# Fitting a nanobody to a DUF982 protein

How can a binder suit a surface where oily side chains lie among acidic and polar ones? That is the problem posed by this site on a DUF982 domain-containing protein from Rhizobiaceae.

Target sequence: MTTHKTGKWLRAVFVEIEFEEETAVLQIDNTREAAECLSNLWPYDDGIEFLNAVRLCSAAMDGRTDDESARVAFMAAAMEADIAVPIH

Starting nanobody: DVQLVESGGGLVQAGGSLRLSCAASGFTFSDYYMYWGRQAPGKGREWVSGISGGGSSIAYASSVKGRFTISRDNAKNTLYLQMNNLKPEDTALYYCARYTRIGGRRFAYWGQGTQVTVSS

Here is the predicted structure of the unmutated complex.
Amino acid sequence: MTTHKTGKWLRAVFVEIEFEEETAVLQIDNTREAAECLSNLWPYDDGIEFLNAVRLCSAAMDGRTDDESARVAFMAAAMEADIAVPIH
Amino acid sequence: DVQLVESGGGLVQAGGSLRLSCAASGFTFSDYYMYWGRQAPGKGREWVSGISGGGSSIAYASSVKGRFTISRDNAKNTLYLQMNNLKPEDTALYYCARYTRIGGRRFAYWGQGTQVTVSS
Repeated sequence: MTTHKTGKWLRAVFVEIEFEEETAVLQIDNTREAAECLSNLWPYDDGIEFLNAVRLCSAAMDGRTDDESARVAFMAAAMEADIAVPIH
Repeated sequence: DVQLVESGGGLVQAGGSLRLSCAASGFTFSDYYMYWGRQAPGKGREWVSGISGGGSSIAYASSVKGRFTISRDNAKNTLYLQMNNLKPEDTALYYCARYTRIGGRRFAYWGQGTQVTVSS
């Protein structure tokens, strides 16, 4: 069986997602789940940082860039959408 | 084409357990974040629990954390909810759902649901 890395991140990004008018905080710690979050759960699909995050997550899953680049882009998209949760 | 069919509901005594299933078809199940919601009579929908496509990111509503366990089997295109230590306030129609996007906005798509009734 060929092992395929999931794109695990050293530092998770936390995002606040609305479900049925309730809010949950999701911990995103790999590129594949970040891409899923962008495609399935994102509140808007037209932000510049959103589009860049989609591109870089796709590139990282294809091996064309590293997972840290995808994580940074995902965090920027979360800040753009005002759903990033600060961790202190 | 998209179908979500819930099953496993029923009547159970307080303190009891049930396992709900949601059979999915018409889409690539493993690509989607899936969640369970519930609706008690005369009340709005309440989010219960969600799980990422790969199964590694899981979240619970505070009212069910520690008592309910969400899981999925992507080979069988099935989502599960194990409900333990059931209480009368858990009585509701339980449905599984995913989001879809129409015109740049996301919308919930859900099944018809399965009734769970917890007697005291």

Nothing here is assayed: all structures and effects on binding are model predictions. Numbering is sequential along each chain, not by an antibody scheme. Each trial mutates the incumbent, the best binder so far, and mutations carry forward only where stated.

## CDR3 and nearby loops

Problem 1. Binder R106 lies against target L41 and hydrogen-bonds to the backbone of E18 and L41. What does R to V at position 106 do?

Solution. Computed binding goes down sharply. The binder cannot be placed reliably, probably because valine lacks arginine's reach and hydrogen-bond donors.

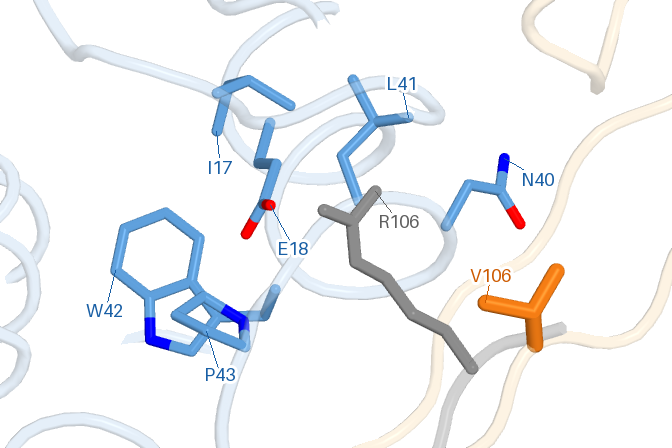
R to V at position 106 near target E18 and L41, with the old side chain gray, the new orange and target residues blue. Here and below, any dashes link polar atoms that lie close in one sampled model; a bond that most other predictions lack is treated as absent in the text.

Problem 2. Binder Y99 rests on target F19 and L41. How does Y to F at position 99 fare?

Solution. The predicted effect is positive, and F99 joins the incumbent. The ring keeps the same partners, whose oily surroundings may favor losing the hydroxyl.

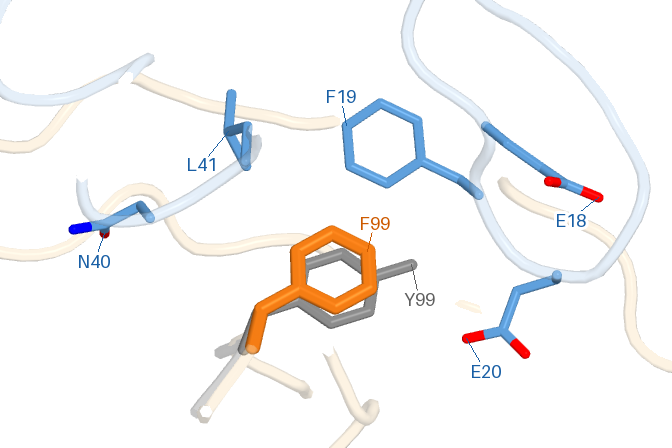
Y to F at position 99, with target F19 and L41.

Problem 3. The backbone of binder G53, in CDR2, hydrogen-bonds to target E36, while binder R101 bonds to target W42's backbone and contacts D45. What follows G to S at position 53 plus R to K at position 101?

Solution. The pair is predicted to be very harmful. S53 adds a side-chain bond to E36, K101 trades arginine's contacts for target S39's backbone, and binder S57 now bonds to target E33 through backbone instead of side chain. Losing arginine may be the cost, but neither mutation is isolated.

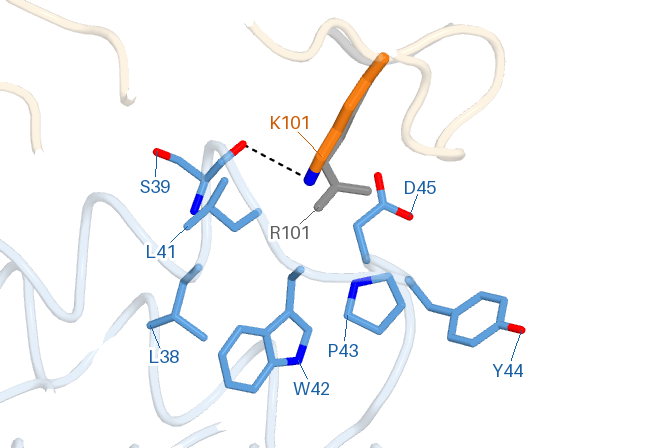
R to K at position 101, with target S39, W42 and D45.

## CDR1 and its CDR3 neighbors

Problem 4. Binder Y33 meets target F19, L26 and L41, and its backbone hydrogen-bonds to N40. Does Y to F at position 33 matter?

Solution. It is predicted to be harmless, with no gain. The contacts persist, suggesting that the hydroxyl is dispensable.

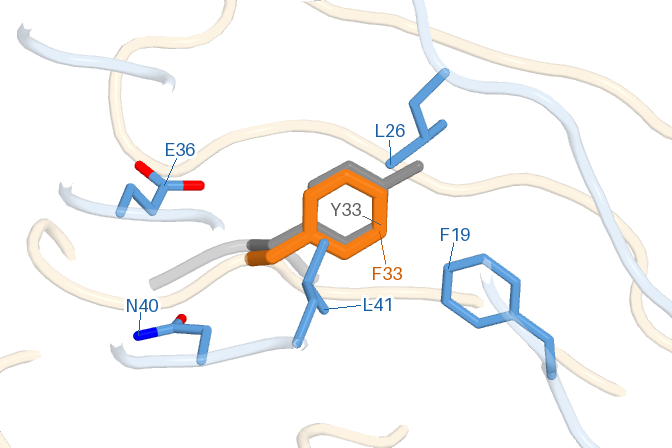
Y to F at position 33, with target F19, L26 and L41.

Problem 5. Binder Y32 leans on target N40. What comes of Y to H at position 32?

Solution. Computed binding stays about level. Histidine hydrogen-bonds to N40, apparently an even trade for tyrosine's packing.

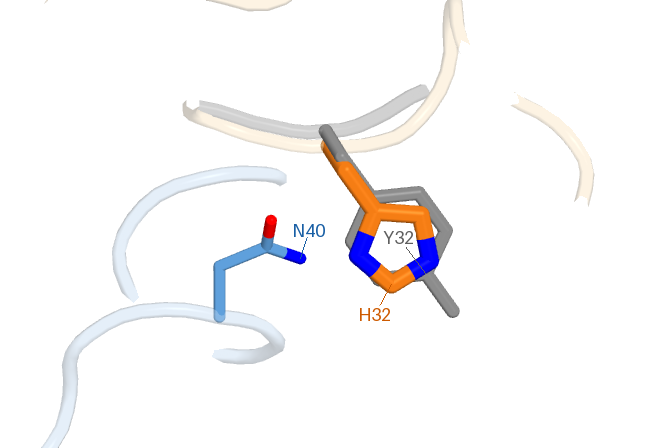
Y to H at position 32, beside target N40.

Problem 6. Binder Y35 contacts target F19 and E20, hydrogen-bonding to the latter, and binder F99 contacts target F19 and L41. What about Y to F at position 35 with F to L at position 99?

Solution. The predicted effect is strongly negative, and no dependable complex emerges. The missing hydroxyl at 35, the missing ring at 99, or both could be responsible.

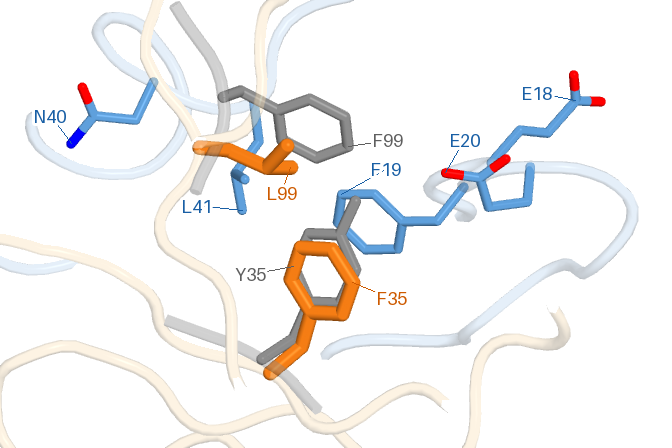
Y to F at position 35 and F to L at position 99, with target F19, E20 and L41.

Problem 7. Binder Y32 still lies against target N40. What does Y to Q at position 32 do?

Solution. The predicted effect is roughly neutral. Glutamine only grazes N40, while binder Y33 settles against it, perhaps compensating.

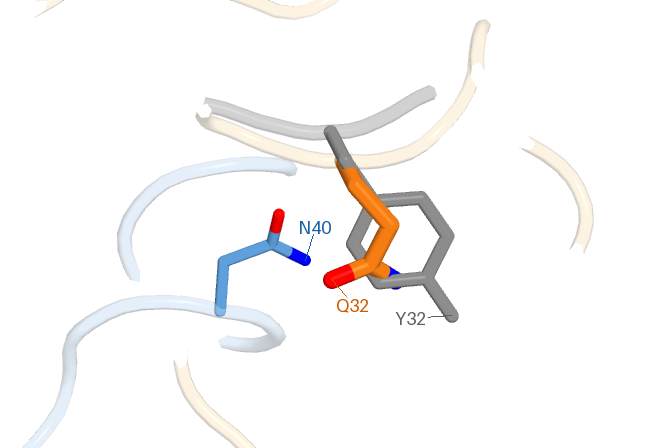
Y to Q at position 32, beside target N40.

Problem 8. In CDR3, F99 sits against target F19 and L41, and G104 brushes target D45. How does F to V at position 99 fare with G to K at position 104?

Solution. Together they are expected to hurt badly. Valine keeps L41 but loses F19, and lysine merely skims target P43, D45 and D46. Elsewhere, some contacts form and others break, including binder R101's bond to target W42. Valine may be too small, though lysine could share the blame.

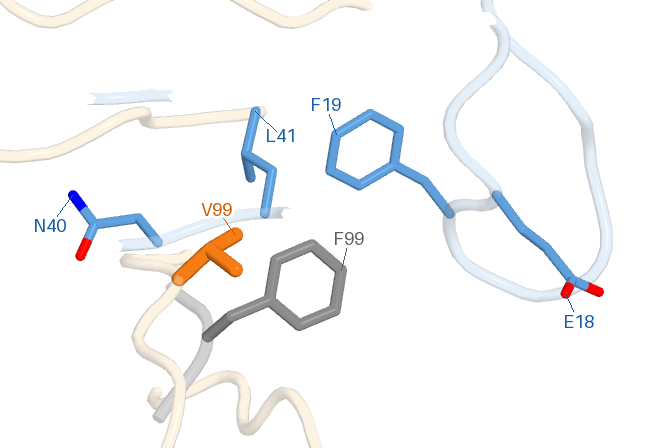
F to V at position 99, with target F19 and L41.

## Where CDR1 and CDR2 meet the target

Problem 9. Binder Y33 contacts target F19, L26, N40 and L41, and binder S57, in CDR2, hydrogen-bonds to target E33. What follows Y to F at position 33 plus S to T at position 57?

Solution. Computed binding goes up, and both mutations enter the incumbent. F33 adds packing against N40, and T57 keeps the E33 bond while reaching L26. Since F33 alone is neutral, threonine's extra methyl probably supplies the gain, possibly in concert with F33.

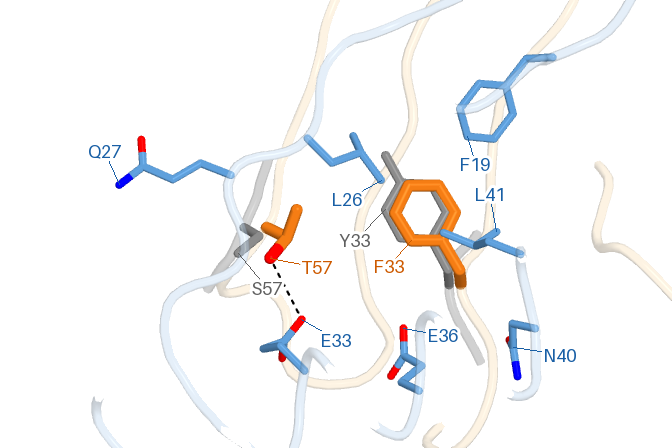
Y to F at position 33 and S to T at position 57, with target L26, E33 and N40.

Problem 10. Binder F33 now nestles among target F19, L26, N40 and L41. What does F to R at position 33 do?

Solution. It is predicted to be severely harmful. The binder's placement becomes uncertain, plausibly because a charge is costly to bury in this mostly oily patch.

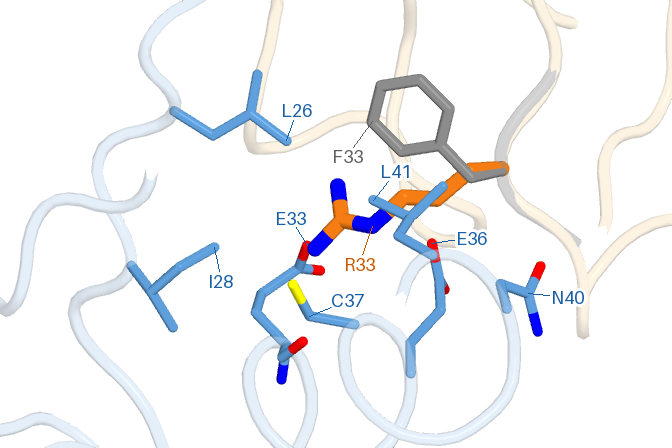
F to R at position 33, overlaid on the earlier pose with target L26, N40 and L41.

Problem 11. Binder G53 hydrogen-bonds through its backbone to target E36. How does G to R at position 53 fare?

Solution. Computed binding goes down steeply, leaving no trustworthy arrangement. Despite the nearby acid, arginine may be too bulky, or the loop may need glycine's backbone freedom.

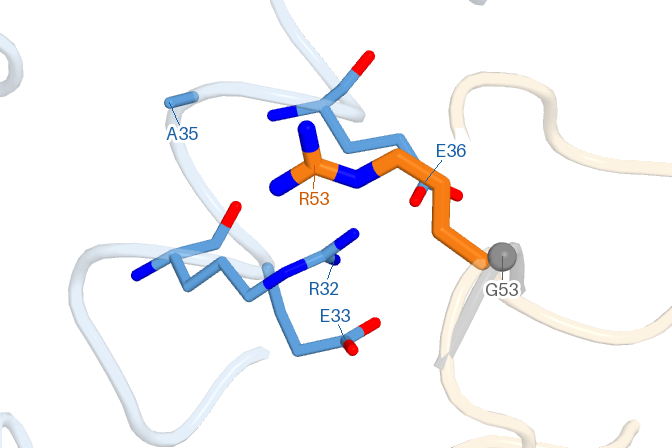
G to R at position 53, overlaid on the earlier pose with target R32, E33 and E36.

Problem 12. Binder G55, in CDR2, has no lasting contact with the target. What comes of G to Y at position 55?

Solution. It is predicted to be helpful, and the incumbent takes on Y55. Tyrosine finds no consistent partner either, although binder D31 gains a backbone hydrogen bond to target N40. The effect may be indirect, as local contacts do not explain it.

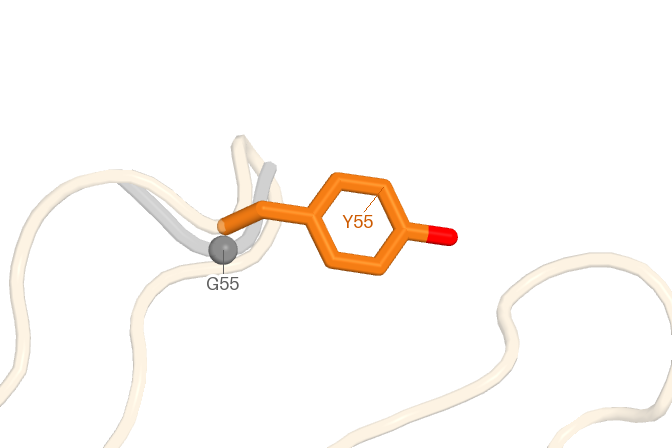
G to Y at position 55, with no target residue near enough to draw.

Problem 13. In CDR2, S52 hydrogen-bonds to target E33, and S56 lightly contacts target N30 and E33. What about S to R at both positions 52 and 56?

Solution. The predicted effect is heavily negative, with no reliable binding geometry. Crowding may outweigh any attraction to E33, but the mutations cannot be judged separately.

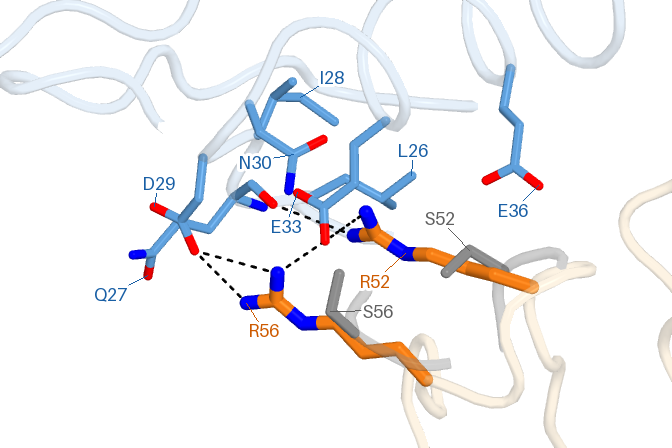
S to R at positions 52 and 56, with target N30 and E33.

Problem 14. Binder F33 presses against target F19, L26, N40 and L41, and its backbone bonds to E36 and N40. What follows F to G at position 33?

Solution. This is expected to hurt greatly. No convincing complex results, probably because glycine leaves empty the space that either aromatic ring fills.

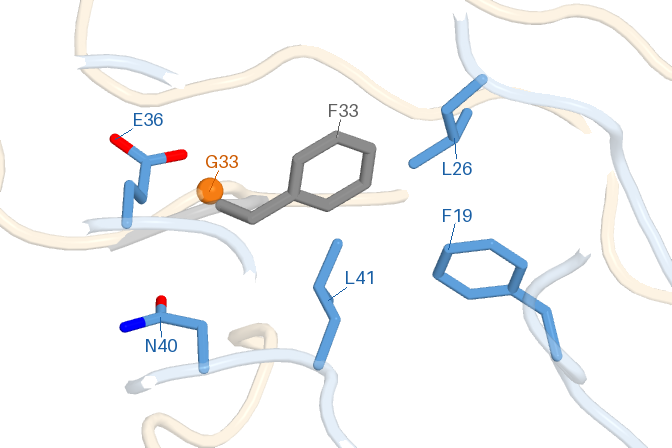
F to G at position 33, overlaid on the earlier pose with target F19, L26 and L41.

Problem 15. In this incumbent, Y32 just brushes target E36 and N40. What does Y to Q at position 32 do here?

Solution. Computed binding hardly moves. Glutamine keeps the same faint contacts, suggesting a tolerant position. Binder W47 gains contact with target E20, and binder G54 a backbone bond to target E36, without evident benefit.

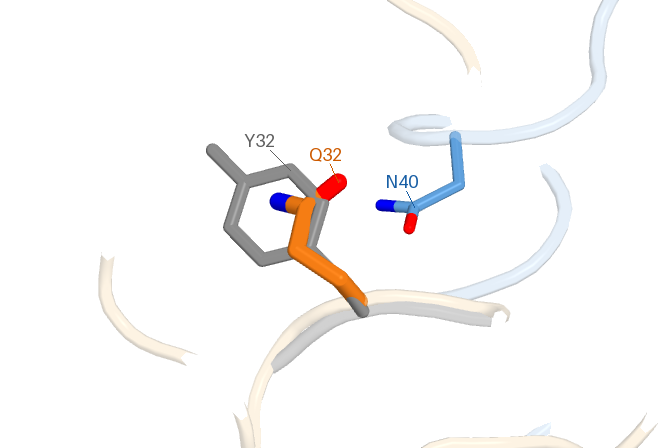
Y to Q at position 32, next to target N40.

Problem 16. Binder A59, in CDR2, grazes target V25 and L26. How does A to L at position 59 fare?

Solution. The predicted effect is negative. Leucine reaches target F19 and L26, but binder F33 loses L26, so the larger side chain may displace a more useful contact.

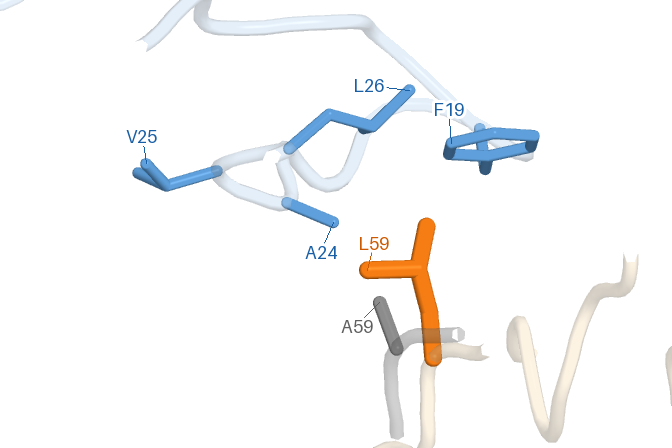
A to L at position 59, with target F19, V25 and L26.

## The whole interface

The best design comes from trial 12 and carries F33, Y55, T57 and F99. Its computed binding is far better than the starting nanobody's.

Final sequence: DVQLVESGGGLVQAGGSLRLSCAASGFTFSDYFMYWGRQAPGKGREWVSGISGGYSTIAYASSVKGRFTISRDNAKNTLYLQMNNLKPEDTALYYCARFTRIGGRRFAYWGQGTQVTVSS

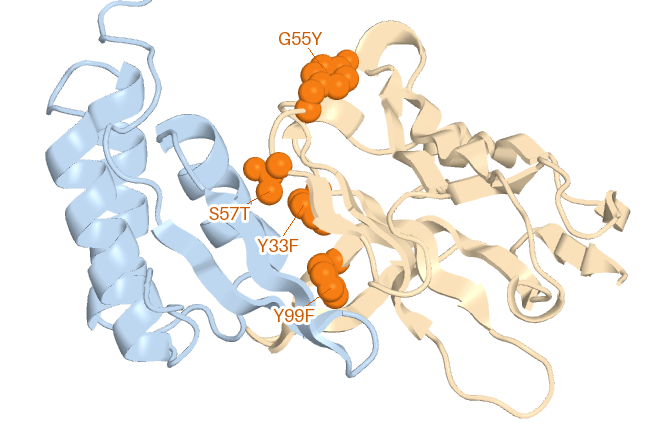
The final complex, with the target pale blue, the binder pale orange and mutated side chains as orange spheres.

The predictions favor aromatic rings over target F19, L26 and L41: phenylalanine or tyrosine at binder position 33 and preferably phenylalanine at 99, supported by binder Y35 and W47. Around this core they favor hydrogen-bond donors, with binder Y35 meeting target E20 and binder R101 and R106 reaching the target's backbone, though of these only R106 is tested alone.

Facing target E33 and E36, the predictions favor small binder residues such as S52, G53 and T57. Position 32 tolerates histidine or glutamine, and tyrosine is preferred to glycine at 55 for unclear reasons. They argue against removing the core rings, shortening R106 to valine, enlarging A59 to leucine, or putting arginine into close-fitting positions merely because the target is acidic.